The starting design was an 81-residue minibinder set against a response regulator from Hyphomicrobiales, or possibly one domain of it. All structures and binding effects described here were computed, and none were measured.

Target sequence: MGSGITTVVDGDETVRALIIEDETLIAFLLEETLESMGYTELKVAATQAEAVRLAREFPPALVTTDVRLLAGCGIDAALAICAERPVPVVFVTGNATRVRRRILEPVIVEKPFSPEALAPAIERARASPGLRPAIASV

Starting binder: MSEEVDELLENLFRELRQNPDARYPLRIAFRRPGSDTWETYPSDDETYFTAEQAIFILRAARRLAEKNGMELYVKLIEEEQ

Modelled complex:
Amino acid sequence: MGSGITTVVDGDETVRALIIEDETLIAFLLEETLESMGYTELKVAATQAEAVRLAREFPPALVTTDVRLLAGCGIDAALAICAERPVPVVFVTGNATRVRRRILEPVIVEKPFSPEALAPAIERARASPGLRPAIASV
Amino acid sequence: MSEEVDELLENLFRELRQNPDARYPLRIAFRRPGSDTWETYPSDDETYFTAEQAIFILRAARRLAEKNGMELYVKLIEEEQ
């Protein structure tokens, strides 16, 4: 279960993650993997609207997101979240081309992923929180 | 879970040691207690997995099914040539 004592010092919320994913198995995998890495306060959103709402009510220190959702787009969800508050984002998707077309230097873990791919991706995302639209995003 | 999942994992561990870059079509379906519907993974049938990826996914599927009391169906089709 969770990695240790959550200590709130000067507003640090490092254990919170939002998973934007509508496939039950993948959401479960991400929950288990992130929990093992110390993210003990996890939320899963299956839709774009739910993701944006949860991020406002439960501000995350990390967002992972698929691209295609049954209702909405994970790229649009992540952009909306980061527009309000930049956060580390990892795209976990089989559609890396769509992400690279929309986001400058995105952090991507391709589906199907192995467990060793996620930790380095999270480290890269934490080094550059937020999202920058690609030049032709208008 | 089923003896079929254990046998499949055994074969995949062997393949991981012998053919780590080989790819396999894996199909998984779950049904919750009291439900008439099956949840499937992957959502498109073109996804292929290395042995490492398949082991990871299968172990996760078994844990998910056990935690939630779900029925689990798994099929691994041999690598296409």

The binder's second helix and second strand lay across a hydrophobic patch formed by the target's helical Leu25, Ile26, Phe28 and Leu29, and reached the neighboring stretch from Pro112 to Pro115. The target's acidic Glu23, Glu32 and Glu116 lined the rim. Each design was made from, and compared with, the baseline, meaning the best design up to that point. Mutated residues always belong to the binder.

## Design 1: positions 30, 39, 52

Leucine in place of Phe30, lysine in place of Glu39 and arginine in place of Glu52 were predicted to weaken binding greatly. No reliable pose emerged. Arginine might have suited the target's nearby Glu116, but the design also altered the ring against its Leu25 and the hydrogen-bond partner of its Thr24.

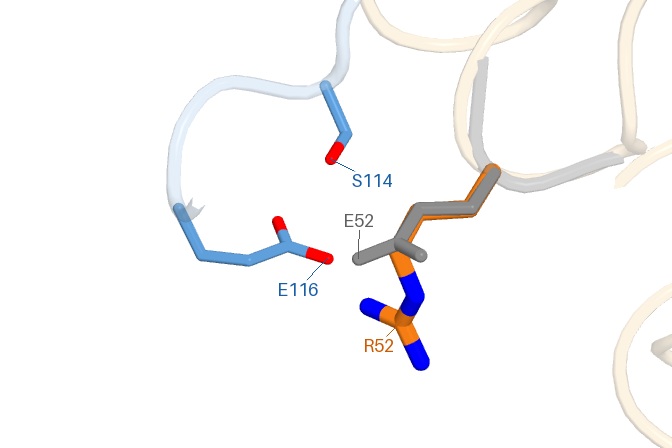
Arginine (orange) in place of Glu52 (gray), overlaid on the earlier pose, with the target's Ser114 and Glu116 (blue). In every panel, a dashed line is a polar contact in that particular model; some don't hold up in repeat predictions, and the text doesn't count them.

## Design 2: positions 41, 56, 61

With arginine in place of Tyr41, isoleucine in place of Phe56 and valine in place of Ala61, predicted affinity fell steeply. The binder had no convincing placement. Tyr41 had covered the target's Glu23, Leu25 and Ile26, Phe56 its Leu29, Phe113 and Pro115, and Ala61 its Leu25, so three packing sites changed together.

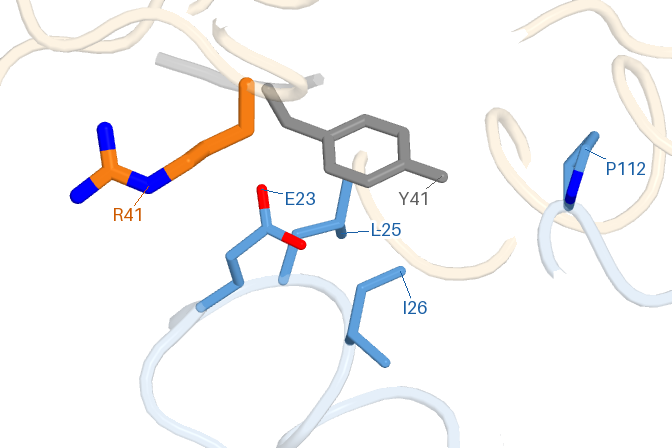
Arginine in place of Tyr41, overlaid on the earlier pose, with the target's Glu23, Leu25 and Ile26.

## Design 3: positions 39, 40, 41, 56

Aspartate in place of Glu39, valine in place of Thr40, lysine in place of Tyr41 and methionine in place of Phe56 badly underperformed in silico. The pose was unresolved. Aspartate may have been too short for the target's Thr24, and lysine a poor substitute for a ring on hydrophobic surface.

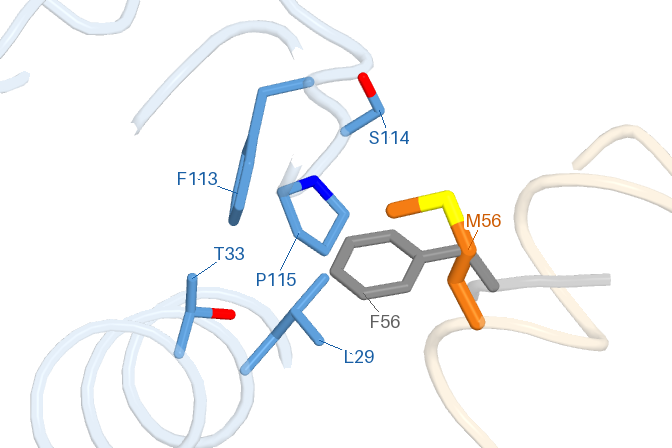
Methionine in place of Phe56, with the target's Leu29, Phe113 and Pro115.

## Design 4: positions 30, 43, 64

Methionine in place of Phe30, histidine in place of Ser43 and serine in place of Leu64 were expected to hurt. Leu64 had spanned the target's Thr24, Leu25 and Phe28, whereas serine touched only Phe28, hydrogen-bonding to its backbone. Met30 also reached Phe28, and His43 kept a hydrogen bond to the target's Glu23. However, the binder shifted, and its new contacts apparently did not repay lost packing on Glu23, Leu25 and Pro112.

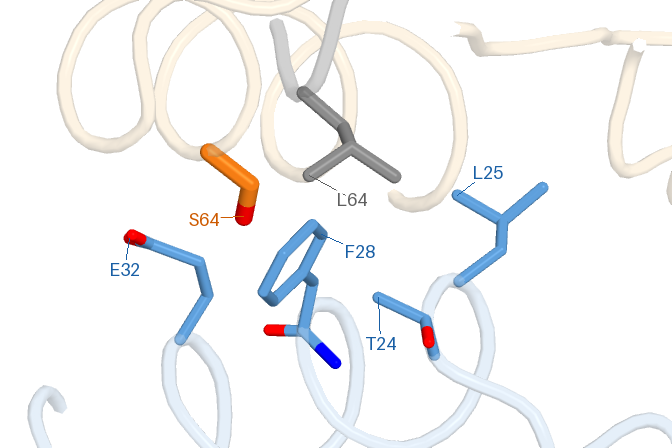
Serine in place of Leu64, with the target's Thr24, Leu25 and Phe28.

## Design 5: position 57

Histidine in place of Ile57 was predicted to strengthen binding, and this became the baseline. Isoleucine had only grazed the target's Leu25, Ile26 and Leu29. Histidine packed against Leu29 and Pro112, suggesting that its flat ring fitted between the target's helix and loop better than a branched chain.

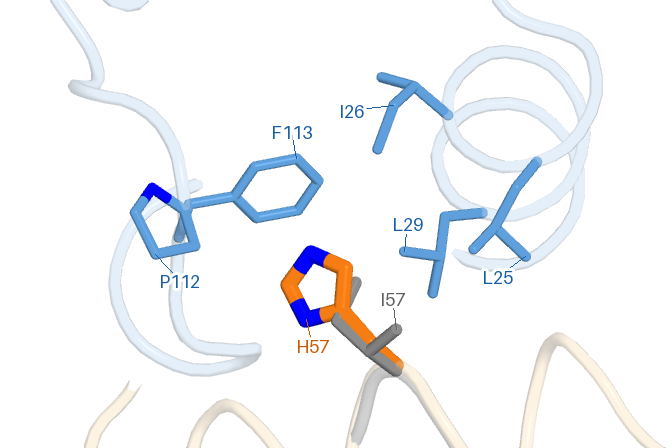
Histidine in place of Ile57, with the target's Leu29 and Pro112.

## Design 6: positions 52, 53, 60, 64

Predicted affinity dropped sharply with methionine in place of Glu52, valine in place of Gln53, asparagine in place of Ala60 and alanine in place of Leu64. No pose was trustworthy. Valine could not reproduce Gln53's hydrogen bond to the target's Pro112 backbone, asparagine added polarity where Ala60 had met Phe28 and Leu29, and alanine offered less bulk than leucine.

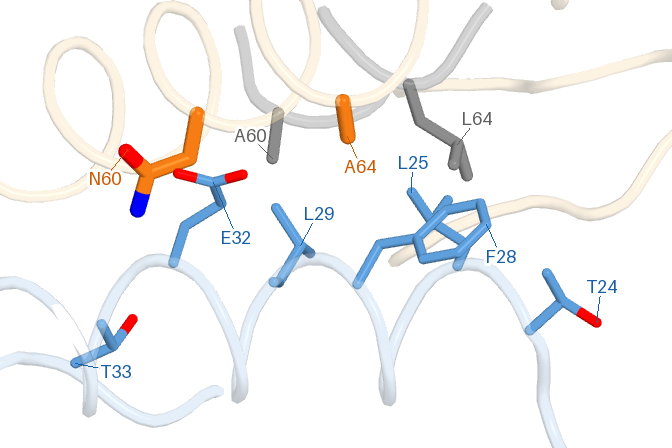
Asparagine in place of Ala60 and alanine in place of Leu64, with the target's Leu25, Phe28 and Leu29.

## Design 7: position 61

Isoleucine in place of Ala61 was expected to hurt severely. Alanine had rested on the target's Leu25, yet the larger residue made no lasting contact, and the binder lost contacts with Glu23, Thr24 and Phe28. There was probably room only for a small side chain.

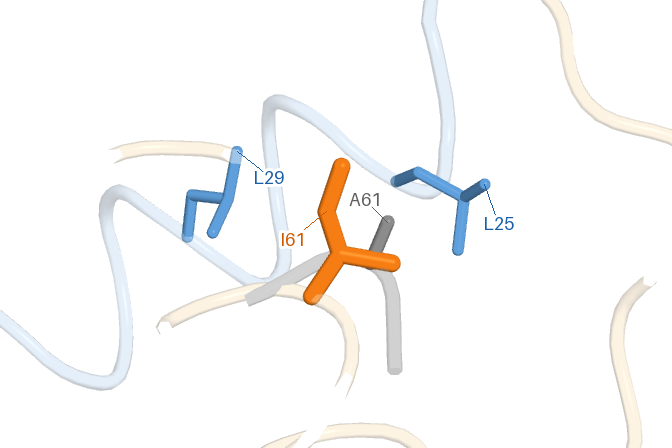
Isoleucine in place of Ala61, with the target's Leu25 and Leu29.

## Design 8: positions 47, 48, 53, 64

Serine in place of Thr47, phenylalanine in place of Tyr48, tryptophan in place of Gln53 and glutamine in place of Leu64 fell far short of the baseline in silico. The binder's placement was uncertain. The first three mutations all lay by the target's Pro112, where tryptophan may have been too bulky, while the fourth put an amide against its Leu25 and Phe28.

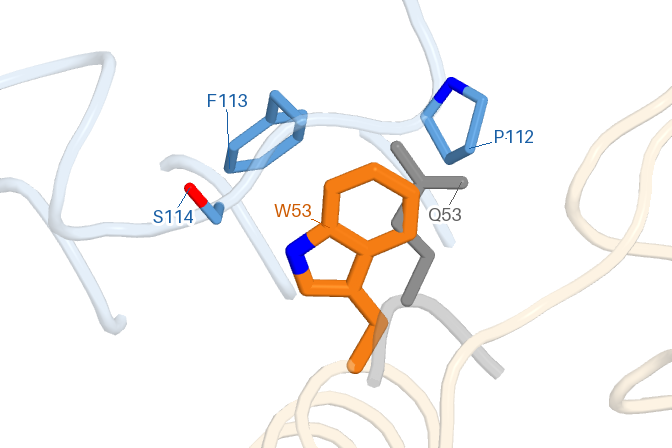
Tryptophan in place of Gln53, with the target's Pro112, Phe113 and Ser114.

## Design 9: positions 41, 56, 63, 64

Arginine in place of Tyr41, methionine in place of Phe56, tyrosine in place of Arg63 and valine in place of Leu64 were predicted to weaken binding drastically. No dependable pose was available to separate the causes. Besides changing three packing residues, the design removed the charge that had let Arg63 pair with the target's Glu32.

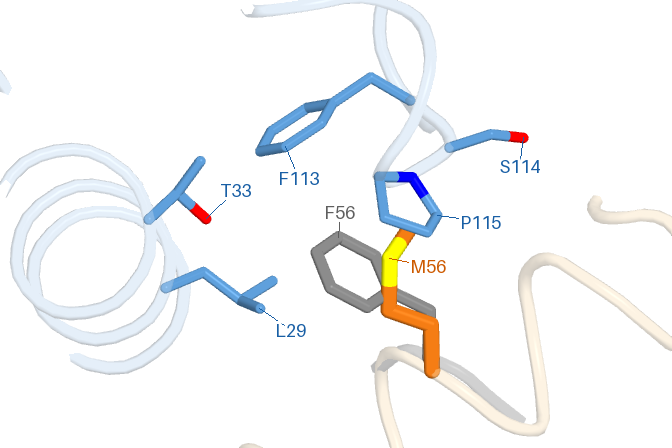
Methionine in place of Phe56, overlaid on the earlier pose, with the target's Leu29, Phe113 and Pro115.

## Design 10: positions 30, 45, 76

Leucine in place of Phe30, proline in place of Asp45 and methionine in place of Leu76 outperformed the baseline in silico and were carried forward. Leu30 only brushed the target's Leu25, but the binder's Ile28 now packed there. Positions 45 and 76 had no steady target contact, so the interface explained little of the gain.

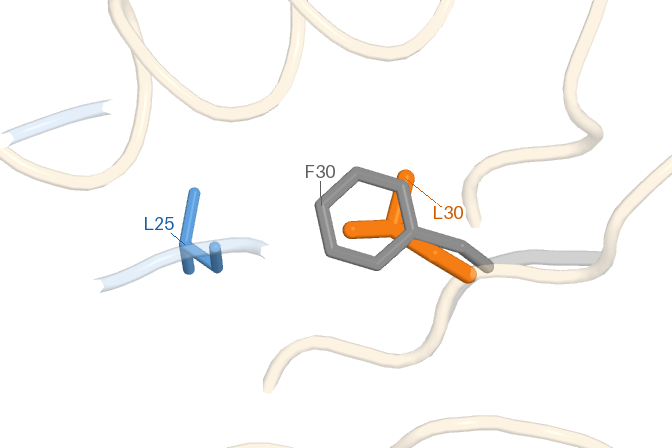
Leucine in place of Phe30, with the target's Leu25.

## Design 11: position 39

With tryptophan in place of Glu39, predicted affinity plunged. The hydrogen bond to the target's Thr24 vanished, and the ring found nothing to settle on. The binder's Leu64 also left Thr24, and Gln53 left the target's Ser114, suggesting that the glutamate had helped position the whole binder.

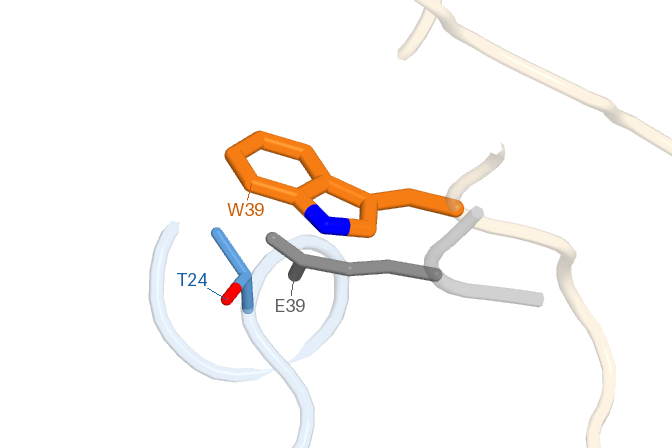
Tryptophan in place of Glu39, with the target's Thr24.

## Design 12: positions 13, 52, 71

Leucine in place of Phe13, aspartate in place of Glu52 and alanine in place of Glu71 left predicted affinity essentially unchanged, and were not kept. Asp52 touched the target's Pro115 and no longer sat close to its Glu116, so that like-charge pairing may have cost little. The other positions were outside the interface.

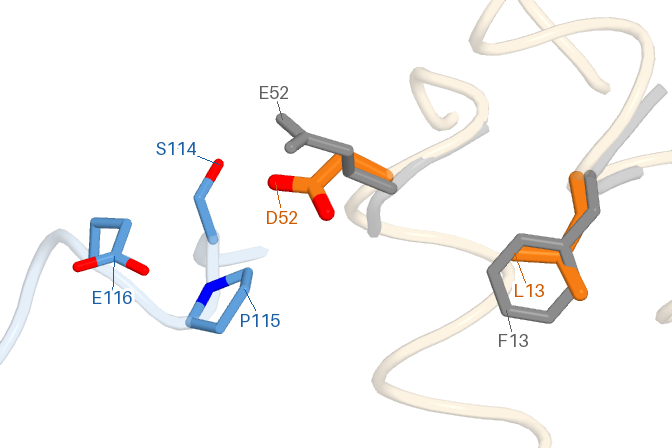
Aspartate in place of Glu52 and leucine in place of Phe13, with the target's Pro115 and Glu116.

## Design 13: positions 32, 39, 57, 61

Leucine in place of Arg32, glutamine in place of Glu39, glutamate in place of His57 and leucine in place of Ala61 were expected to hurt greatly. The pose was indeterminate. Putting a charge between the target's Leu29 and Pro112, and crowding its Leu25, were both plausible causes.

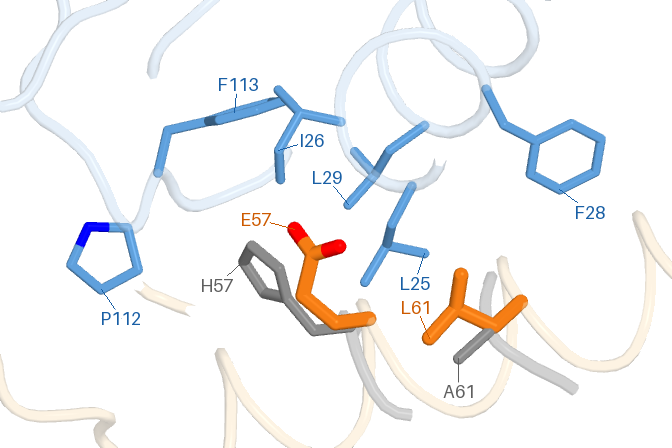
Glutamate in place of His57 and leucine in place of Ala61, overlaid on the earlier pose, with the target's Leu25, Leu29 and Pro112.

## Design 14: positions 5, 43, 56, 68

Predicted affinity rose with threonine in place of Val5, glutamate in place of Ser43, alanine in place of Phe56 and glutamate in place of Asn68, giving a new baseline. The contacts did not explain why. Ala56 kept only the target's Pro115, Glu43 brought like charge near its Glu23, and the other two made no steady contact. The large ring at 56 was evidently dispensable in this combination.

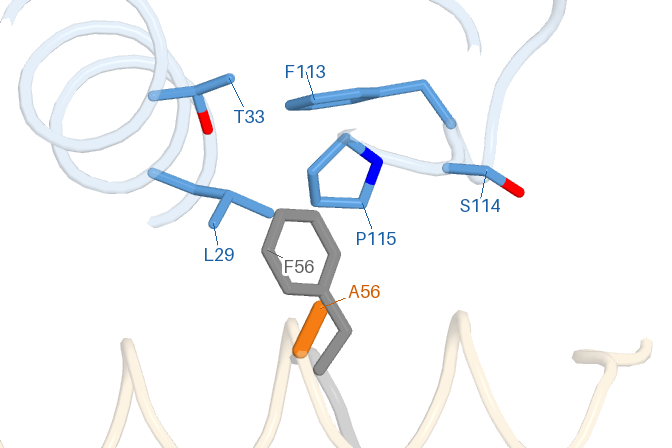
Alanine in place of Phe56, with the target's Leu29, Phe113 and Pro115.

## Design 15: positions 41, 43, 56

Lysine in place of Tyr41, isoleucine in place of Glu43 and threonine in place of Ala56 heavily underperformed in silico. Lysine formed salt bridges with the target's Asp22 and Asp66 and a hydrogen bond to its Arg68 backbone, but abandoned Leu25 and Ile26. Ile43 removed the like charge by Glu23, and Thr56 reached Leu29. These apparent gains may not have offset losing the tyrosine's hydrophobic cover.

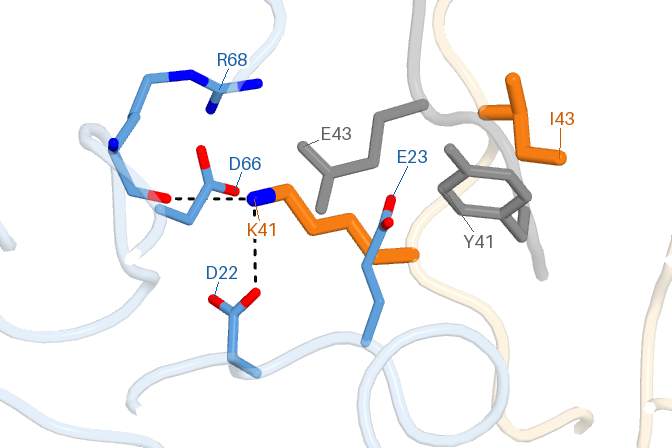
Lysine in place of Tyr41 and isoleucine in place of Glu43, the old binder overlaid on the new pose, with the target's Asp22, Glu23, Asp66 and Arg68.

## Design 16: positions 37, 59, 79

Glutamate in place of Thr37, glutamate in place of Arg59 and arginine in place of Glu79 were expected to make little difference. None of these positions steadily touched the target before or after, and the baseline stood.

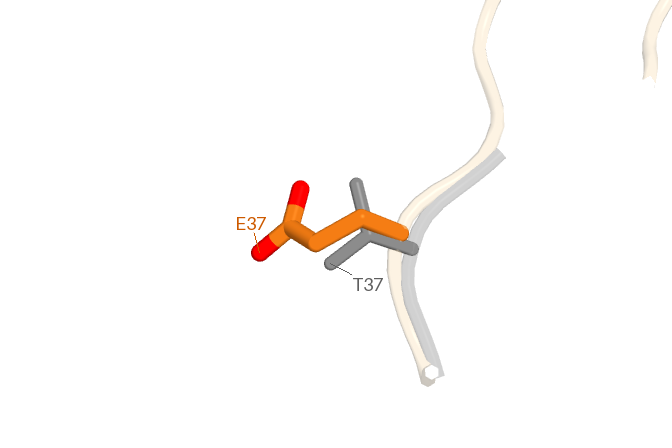
Glutamate in place of Thr37, with no target residue near enough to draw.

## Design 17: positions 32, 39, 53

Glutamine in place of Arg32, alanine in place of Glu39 and glutamate in place of Gln53 were predicted to weaken binding. The first two lost touch with the target's Thr24. Glu53 still packed along Pro112 to Ser114 but lost the hydrogen bonds to both residues. Unlike an amide, a carboxylate cannot donate to a backbone carbonyl.

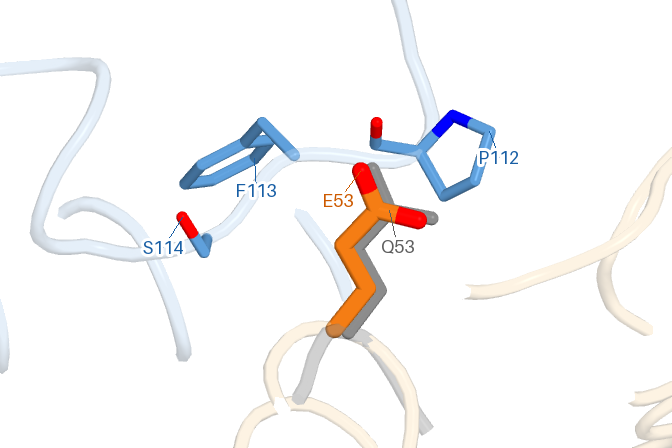
Glutamate in place of Gln53, with the target's Pro112, Phe113 and Ser114.

## Design 18: position 53

Leucine in place of Gln53 underperformed in silico. It kept only packing on the target's Ser114, and the binder's Ala56 slipped off Pro115. A new salt bridge from the binder's Glu43 to the target's Arg68 did not compensate. Made alone, this mutation pointed to the value of the glutamine's hydrogen bonds.

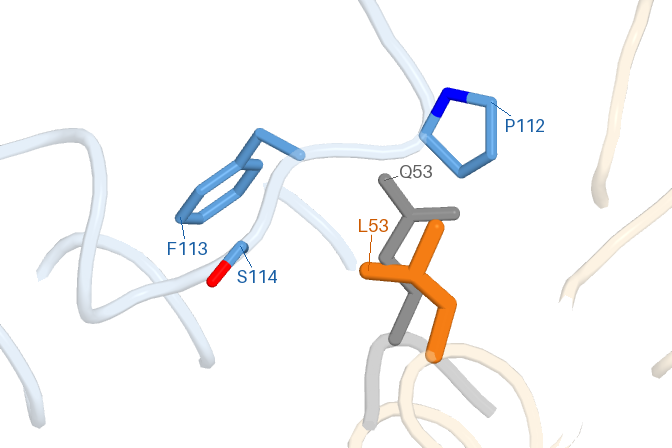
Leucine in place of Gln53, with the target's Pro112, Phe113 and Ser114.

## Design 19: positions 32, 61, 63, 64

With asparagine in place of Arg32, valine in place of Ala61, lysine in place of Arg63 and isoleucine in place of Leu64, predicted affinity fell a long way. No credible pose remained. Though the mutations looked conservative, two placed beta-branched residues, awkward in a helix, against the target's Leu25.

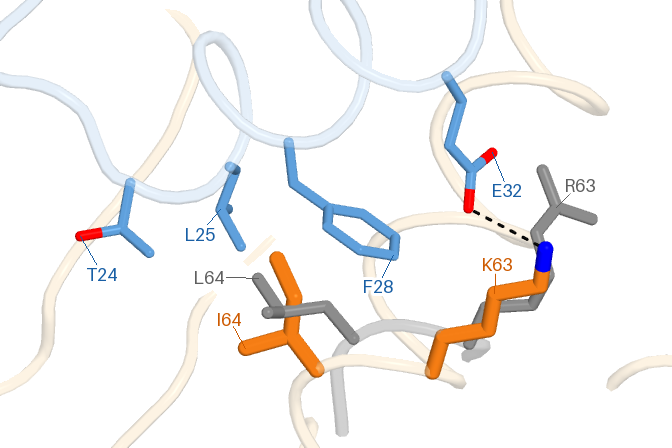
Isoleucine in place of Leu64 and lysine in place of Arg63, with the target's Leu25, Phe28 and Glu32.

## What the target wanted

Design 14 was the best overall, with a confidently modelled interface and predicted binding far stronger than at the start. It carried Thr5, Leu30, Glu43, Pro45, Ala56, His57, Glu68 and Met76.

Final binder: MSEETDELLENLFRELRQNPDARYPLRIALRRPGSDTWETYPEDPETYFTAEQAIAHLRAARRLAEKEGMELYVKMIEEEQ

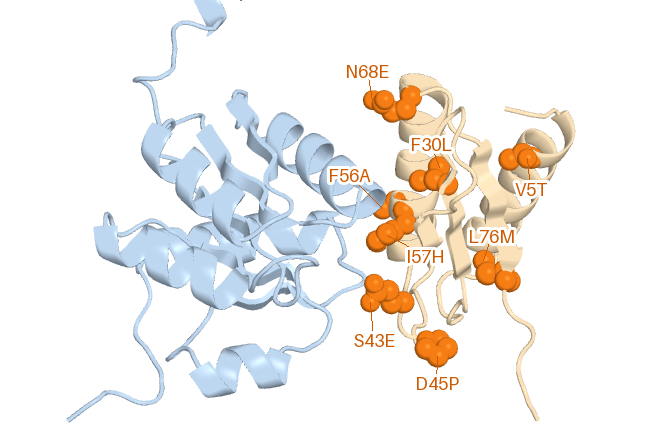
The final complex, with the target pale blue, the binder pale orange and side chains that differ from the start as orange spheres.

The predictions favored close-fitting cover of the target's hydrophobic patch: a small alanine at binder position 61 against Leu25, and histidine at 57 bridging Leu29 and Pro112. They also favored two hydrogen-bonding anchors, Glu39 to the target's Thr24 and Gln53 to its Pro112 backbone and Ser114. Single mutations supported all four choices.

The binder's aromatic Tyr41 over Leu25 and Ile26, its Leu64 over Leu25 and Phe28, and its Arg63 paired with Glu32 also looked worth keeping, though they were only ever changed alongside other residues. Alanine sufficed at 56, and like charges at the rim were tolerated. The predictions argued against added bulk at 61, against giving up either anchor, and against trading hydrophobic packing for salt bridges.